# Reading the interface between a minibinder and GreA

The starting design is a 73-residue helical minibinder that sits against the transcription elongation factor GreA from Bacilli.

Target sequence: MVDKVYPMTLEGKEKLENELEELKTVKRKEIVERIKIARGFGDLSENSEYESAKDEQAFVEGRITTIETMIRFAQIIDNNGVDKDEVSIGKSITFIEMPDGEEETYTIVGSAEADPFSGKISNESPIAKSLIGKKLGEMATVSTPGGDMEVKIVKVS

Starting binder: RRKRLRSLPTAAEARDVLQRTVDDPGKPKSTRRNLRWMLDEFPDADQHEYAAIFEGIFGFPPDLFFELVALQQ

Co-folded model of the target and the binder:
């Protein structure tokens, strides 16, 4: 991933930095203590707690590595010079599925800030890739696993 | 004893969160559509397989999937 950058807002980077600190100073220590307690029984027949603790350790260490990479290669979003009507990272996009679908609104963010459950989609997602570069009023075809859908962009902010 | 998050959601926990999202009309429509497809096509996937499929659909890494699922529980 030498050439990968992680676009994000300044607020998003600060949240990652705070999470990284908590993982390193709190969670990592808690997991080490949890593992010591599980091993302290001296009997590997307590495997479910030991294995659960080791799984959590792997998750926490993986998250730390991921966040460190995201912060190291962070690119703070700057939309200066981008057309106000153009879909780009950092903007909220409202579109409708043609011909008579309901409006849907998504905010296009970097993968570090993505949350599809709350309408924040990664700029790397298929729906975001189909929309980036389009402008207010344009039609776009969005490829989905269940088939293509045609949408019209009705708001860009 | 301090309450701790599990290391990873189980496959059953992940399916439950995904299904609840599909069934929630307040969730984004395209998200619901894609998750419905995912659950229909891969009903027996384990949590790691769901994370990989989710990454392919939504474009972010598996450890974020596990965090998002945990937050939705």

The binder's four helices gather around a target loop carrying Pro116 and Phe117. Helix 2 also meets the target strand bearing Glu104 and Tyr106, while helix 4 and the N-terminal loop lean on the target's helices near Phe59 and Arg34.

All structures and binding effects here are computed, and would need experiments to confirm them. Each step makes one or two replacements in the parent sequence, meaning the best design so far.

## The N-terminal loop and the central contacts

Step 1 changes binder arginine 4 to valine and leucine 5 to phenylalanine. Arg4 forms a salt bridge with target Glu56 but lies against the like-charged Arg34, and Leu5 only grazes those two.

Relative to the parent sequence, the pair is predicted to be neutral for binding, and it is not kept. Val4 loses the bridge, while Phe5 settles against target Lys27, Glu30, Ile31, Arg34 and Glu56. The gains and losses may cancel.

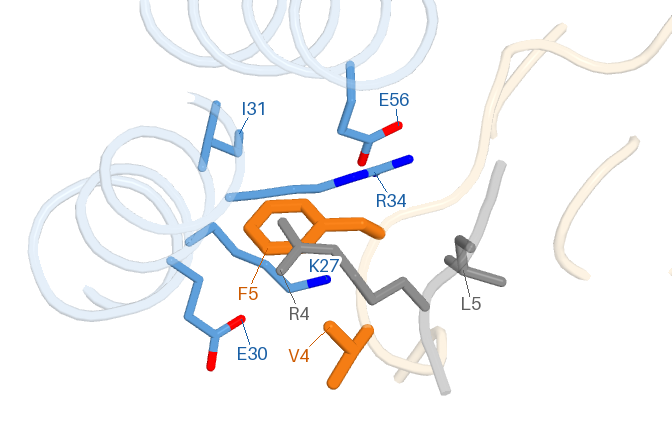
Arginine 4 to valine and leucine 5 to phenylalanine near target Lys27, Arg34 and Glu56, with old side chains gray, new ones orange and target residues blue. Here and below, any dashes link polar atoms that lie close in one sampled model; some don't hold up in repeat predictions, and the text doesn't count them.

Step 2 changes threonine 31 to leucine and glutamine 47 to glutamate. Thr31 hydrogen bonds to the backbone of target Pro116, while Gln47 has no lasting contact.

In this variant, predicted recognition of GreA is poorer, so the parent sequence stays. Leu31 still touches target Pro116 and keeps a backbone bond to Tyr106, but it has no hydroxyl to donate a hydrogen bond. That is a plausible cost, though Glu47 could contribute.

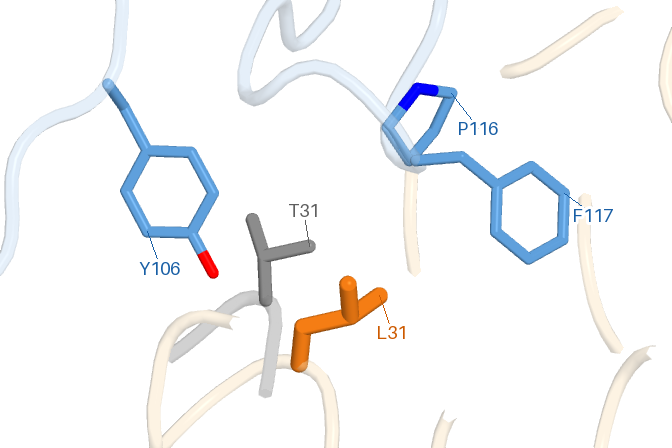
Threonine 31 to leucine beside target Tyr106, Pro116 and Phe117.

Step 3 changes phenylalanine 54 to tyrosine, altering a ring that rests on target Pro116 and Phe117.

Grafting it onto the parent sequence greatly loosens the modelled grip, and it is dropped. No reliable bound arrangement emerges. Perhaps this nonpolar spot offers neither room nor a partner for the added hydroxyl.

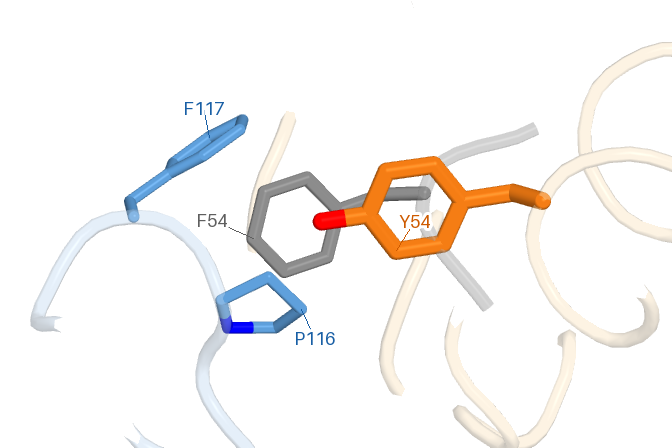
Phenylalanine 54 to tyrosine beside target Pro116 and Phe117.

## Helix 2 and the target's strands

Step 4 changes lysine 29 to aspartate and leucine 68 to isoleucine. Lys29 lies against target Glu104, and Leu68 against target Asp115 and Phe117.

Predicted affinity falls sharply, and the pair is discarded. The binder cannot be placed with confidence. Aspartate may be repelled by the acidic strand, or isoleucine's branching may fit the loop poorly; this step cannot separate the two.

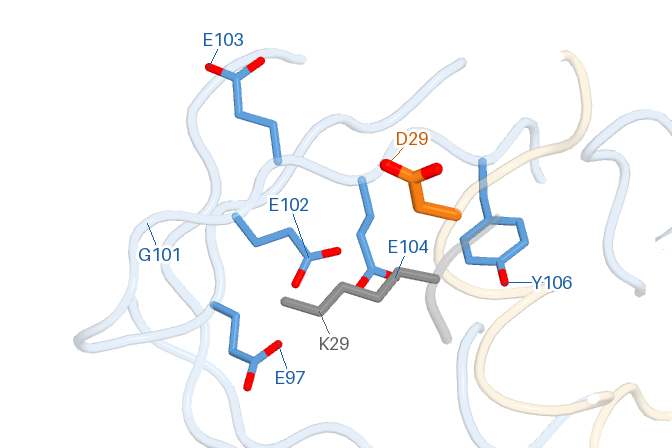
Lysine 29 to aspartate near target Glu97, Glu102, Glu103 and Glu104.

Step 5 brings us to serine 30 to leucine. Ser30 hydrogen bonds to target Glu104, touches Tyr106 and makes backbone bonds to both.

The replacement helps predicted binding and joins the parent sequence. Leu30 gives up the bonds to target Glu104, keeps the backbone bond to Tyr106, and nestles among Phe95, Tyr106, Ile127 and Met149. It probably covers a hydrophobic patch that serine is too short and polar to fill.

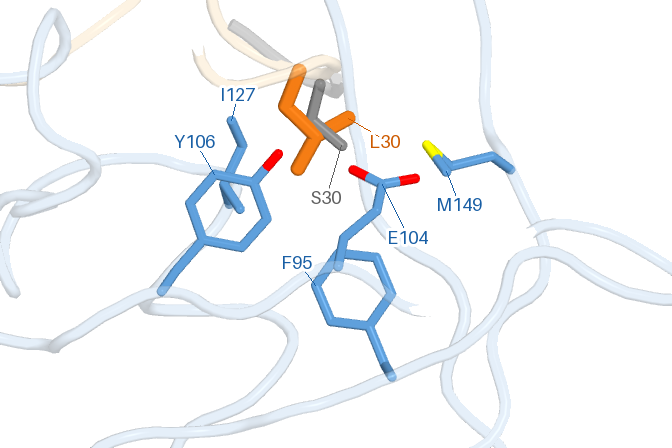
Serine 30 to leucine among target Phe95, Glu104, Tyr106, Ile127 and Met149.

## The two flanks of the interface

Step 6 changes leucine 5 to serine. In the current parent sequence, Leu5 rests on target Glu30 and Ile31.

The computed interface is likely about as good as before, and serine is not adopted. Ser5 merely brushes target Arg34 and Glu49, which suggests that packing at this position matters little.

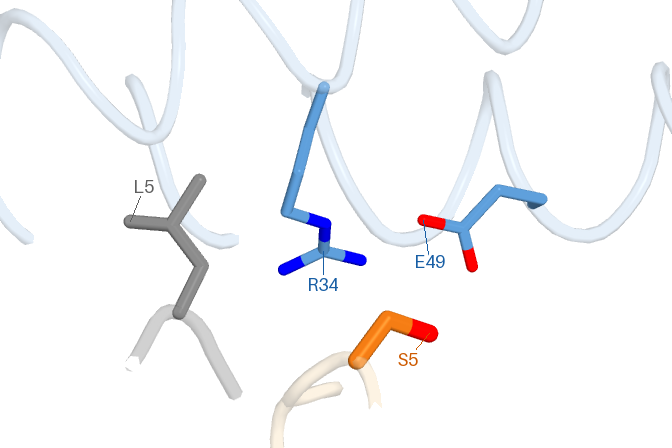
Leucine 5 to serine near target Arg34 and Glu49, with the old binder laid onto the new pose.

Step 7 changes arginine 6 to tyrosine and isoleucine 57 to leucine. Arg6 hardly reaches target Arg34 and Glu56, while Ile57 sits on target Pro145.

Together they are predicted to benefit binding, and both are carried forward. Tyr6 lies against target Lys27 and Leu57 stays on Pro145, although binder Asn34 and Trp37 lose touch with target Pro145 and Gly146, respectively. The gain could come from the ring's new packing, a better fit for leucine, or both.

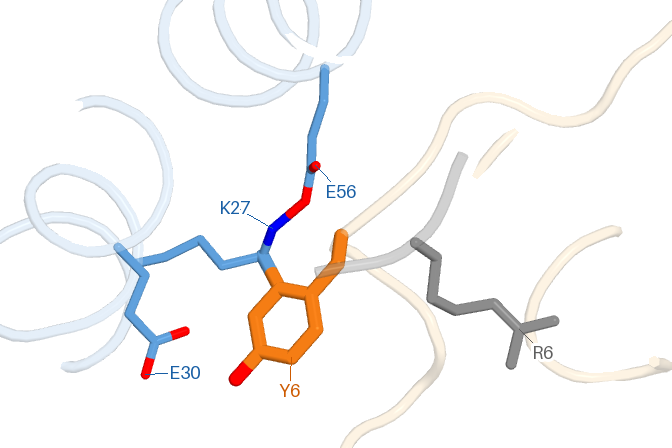
Arginine 6 to tyrosine near target Lys27, Glu30 and Glu56.

Step 8 changes phenylalanine 60 to valine and glutamate 67 to isoleucine. Phe60 covers target Ala114 and Pro116. Glu67 forms a salt bridge with target Arg63 but sits near the negative Glu19.

Modelled recognition is far better in this variant, which becomes the parent sequence. Val60 retains target Pro116, and Ile67 presses against target Phe59 and Arg63. Binder Tyr6 and Pro61 also gain contacts with the target's Val60 and Ser111, respectively. Less repulsion and less bulk may let the surfaces settle together, but neither replacement can claim the credit alone.

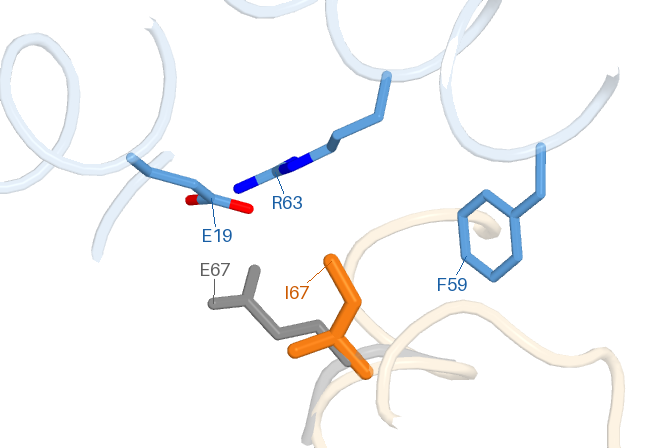
Glutamate 67 to isoleucine near target Glu19, Phe59 and Arg63.

Step 9 changes arginine 4 to lysine and leucine 30 to lysine. Arg4 still pairs with target Glu56, and Leu30 occupies the hydrophobic patch.

Adding both leaves the predicted grip about the same, so neither is kept. Lys4 has no steady partner, and binder Ile67 slips off target Phe59. Lys30 preserves the patch contacts and adds salt bridges to target Glu97 and Glu104. Its long hydrocarbon stem probably stands in for leucine.

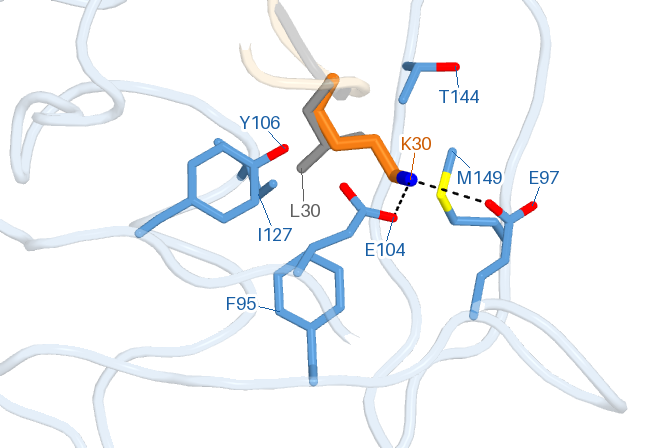
Leucine 30 to lysine among target Phe95, Glu97, Glu104, Tyr106 and Met149.

## Helix 4 and neighboring contacts

Step 10 changes leucine 18 to alanine and aspartate 63 to alanine. Leu18 skims target Phe117, while Asp63 touches target Phe59 and forms a salt bridge with Arg63.

Expected affinity drops steeply, and the parent sequence stands. There is no trustworthy pose to inspect. Losing the bridge could matter, as could a gap left within the binder by shortening Leu18.

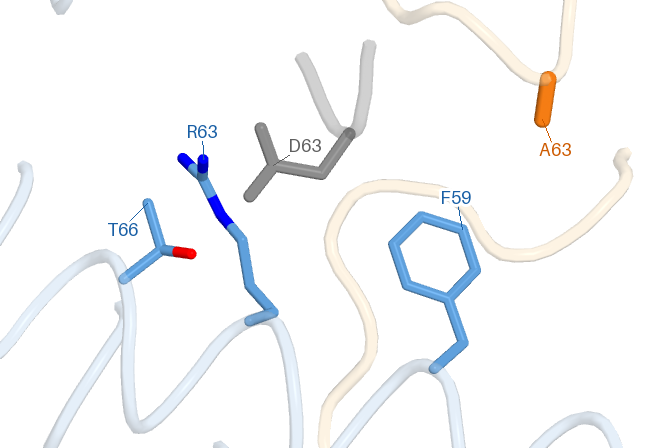
Aspartate 63 to alanine near target Phe59, Arg63 and Thr66, with the variant laid onto the earlier pose.

For step 11, consider tryptophan 37 to isoleucine with aspartate 63 to methionine. Trp37 leans on target Pro145, and Asp63 pairs with target Arg63.

The combination badly hurts predicted binding and is set aside. Ile37 still reaches target Pro145, and Met63 lies along target Phe59, Gly62 and Arg63. These contacts apparently cannot make up for the lost charge, the lost broad ring, or both.

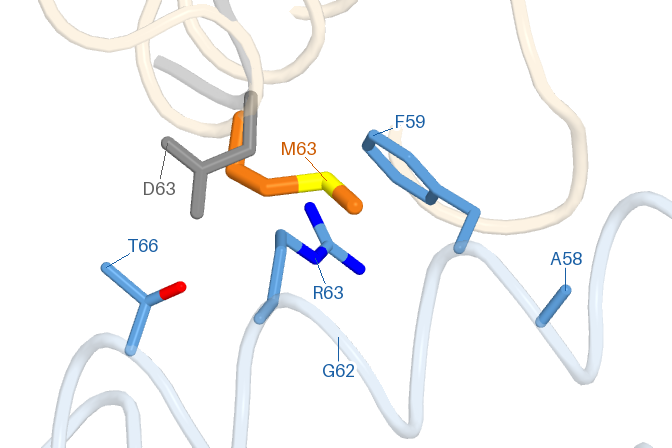
Aspartate 63 to methionine beside target Phe59, Gly62 and Arg63.

Step 12 changes lysine 27 to arginine and glutamine 72 to methionine. Both binder residues meet target Phe117, the lysine only faintly.

The computed interface is likely far worse than the parent sequence's, and the pair is dropped. No dependable pose is found, and the earlier contacts do not explain so large a loss.

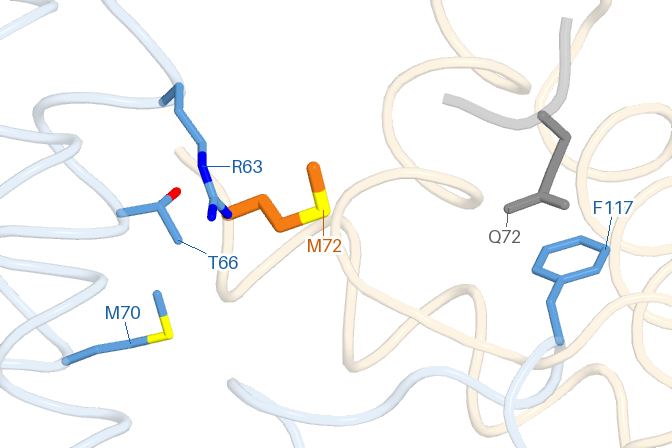
Glutamine 72 to methionine near target Thr66, Met70 and Phe117, with the variant laid onto the earlier pose.

Step 13 changes only aspartate 63 to tyrosine, at the contact with target Phe59 and Arg63.

This is predicted to be detrimental to binding, and aspartate stays. Tyr63 spreads over target Arg63, Thr66 and Met70 without a salt bridge, while binder Tyr6 loses target Lys27 and Val60. Every uncharged residue tried here appears in a poorer variant, and this single replacement is the clearest hint that the negative charge matters.

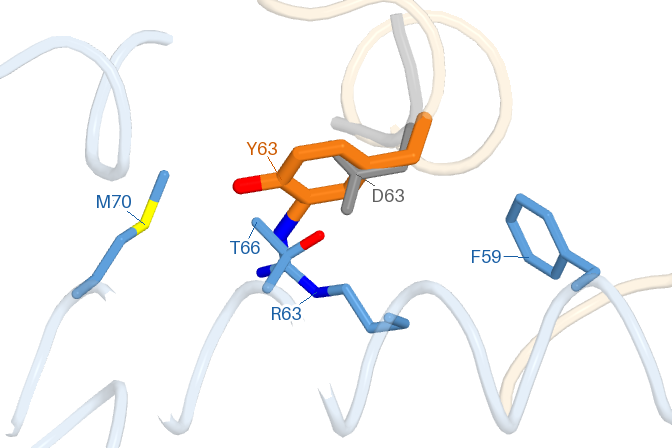
Aspartate 63 to tyrosine near target Phe59, Arg63, Thr66 and Met70.

## Helix 3 and the interface edge

Step 14 changes phenylalanine 54 to valine and glycine 56 to aspartate. Phe54 rests on target Pro116 and Phe117, and Gly56 just reaches target Pro126.

Predicted recognition remains intact, and the parent sequence is retained. Val54 makes no steady contact, Asp56 stays peripheral, and a backbone bond to target Ser122 passes from binder Gly59 to Phe58. The ring seems dispensable in this setting, so tyrosine's earlier penalty may reflect what it adds.

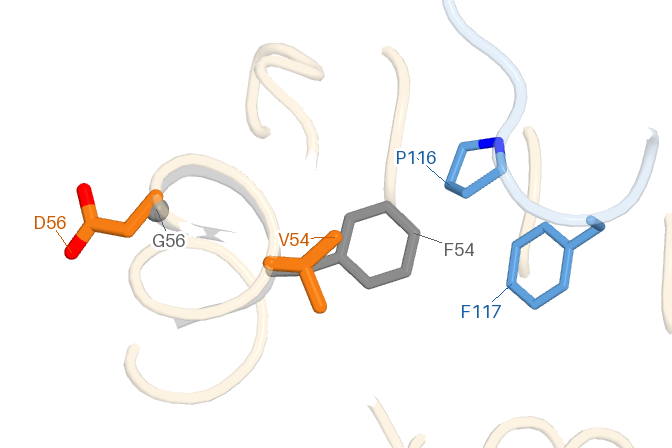
Phenylalanine 54 to valine and glycine 56 to aspartate, with target Pro116 and Phe117.

Step 15 changes arginine 4 to serine, removing the side chain that pairs with target Glu56 beside Arg34.

The modelled grip is essentially unchanged, and the replacement is not kept. Ser4 hydrogen bonds to target Lys27 and Glu56, and binder Tyr6 also reaches that glutamate. The original salt bridge may be worth little with a repelling charge so close.

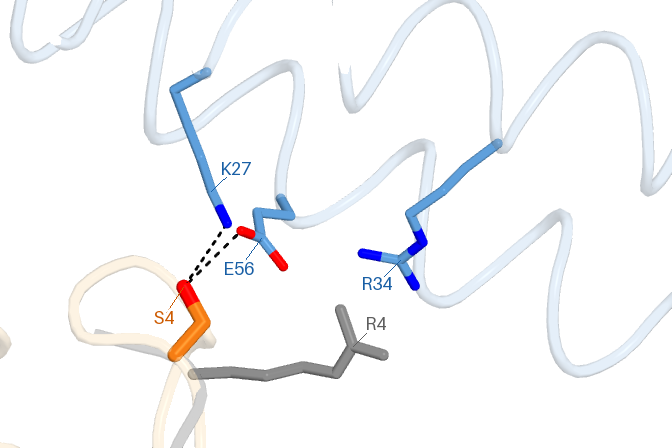
Arginine 4 to serine near target Lys27, Arg34 and Glu56.

Step 16 changes phenylalanine 58 to methionine, at another contact with target Pro116.

Computed affinity holds about level, so the parent sequence stays. Met58 touches target Pro116 and Ile127. Binder Leu64 gains target Ala114, while binder Val17 loses target Phe117. A flexible nonpolar chain seems to serve as well as the ring.

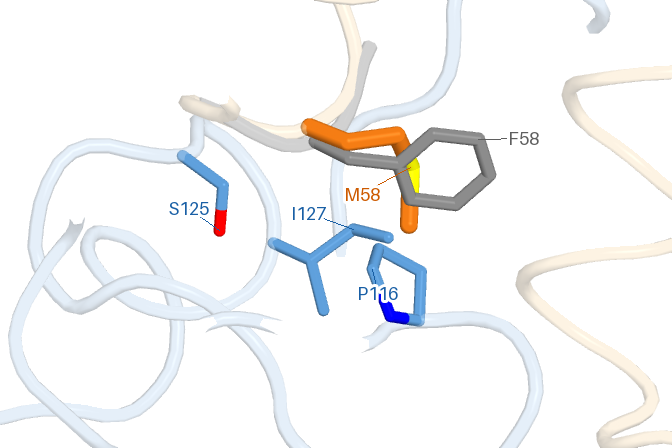
Phenylalanine 58 to methionine near target Pro116, Ser125 and Ile127.

## The whole interface

The best design is the one from step 8, predicted to bind far better than the start. It carries serine 30 to leucine, arginine 6 to tyrosine, isoleucine 57 to leucine, phenylalanine 60 to valine and glutamate 67 to isoleucine, and its interface is modelled with confidence.

Final binder: RRKRLYSLPTAAEARDVLQRTVDDPGKPKLTRRNLRWMLDEFPDADQHEYAAIFEGLFGVPPDLFFILVALQQ

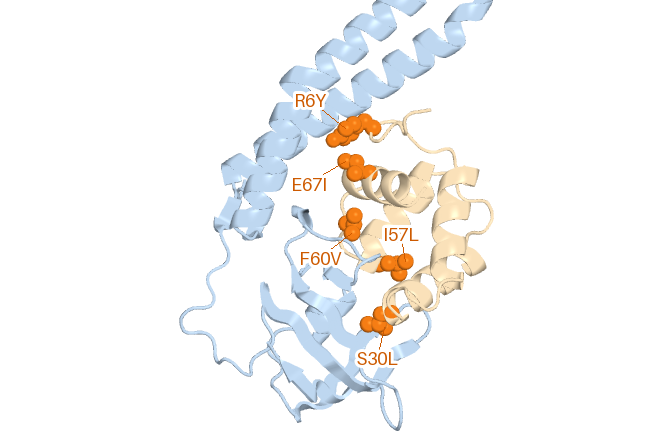
The final complex, with GreA pale blue, the binder pale orange and side chains that differ from the start as orange spheres.

The predictions favor a mostly nonpolar cradle around target Pro116 and Phe117, with binder Thr31 supplying a hydrogen bond to that loop's backbone. Binder position 30 does best with enough hydrocarbon to reach target Phe95, Ile127 and Met149. Against the target's helices, the favored binder combines a negative Asp63 facing target Arg63 with an aromatic Tyr6 and a nonpolar Ile67. The support for Tyr6 is shared with Leu57, and that for Ile67 with the compact Val60.

Binder positions 4 and 5 look tolerant, and 58 accepts methionine. The predictions argue against tyrosine at 54 or 63. On the less direct evidence of paired replacements, they also favor keeping aspartate away from the acidic strand at binder position 29, and leaving the binder's Leu18, Lys27, Thr31, Trp37, Leu68 and Gln72 in place.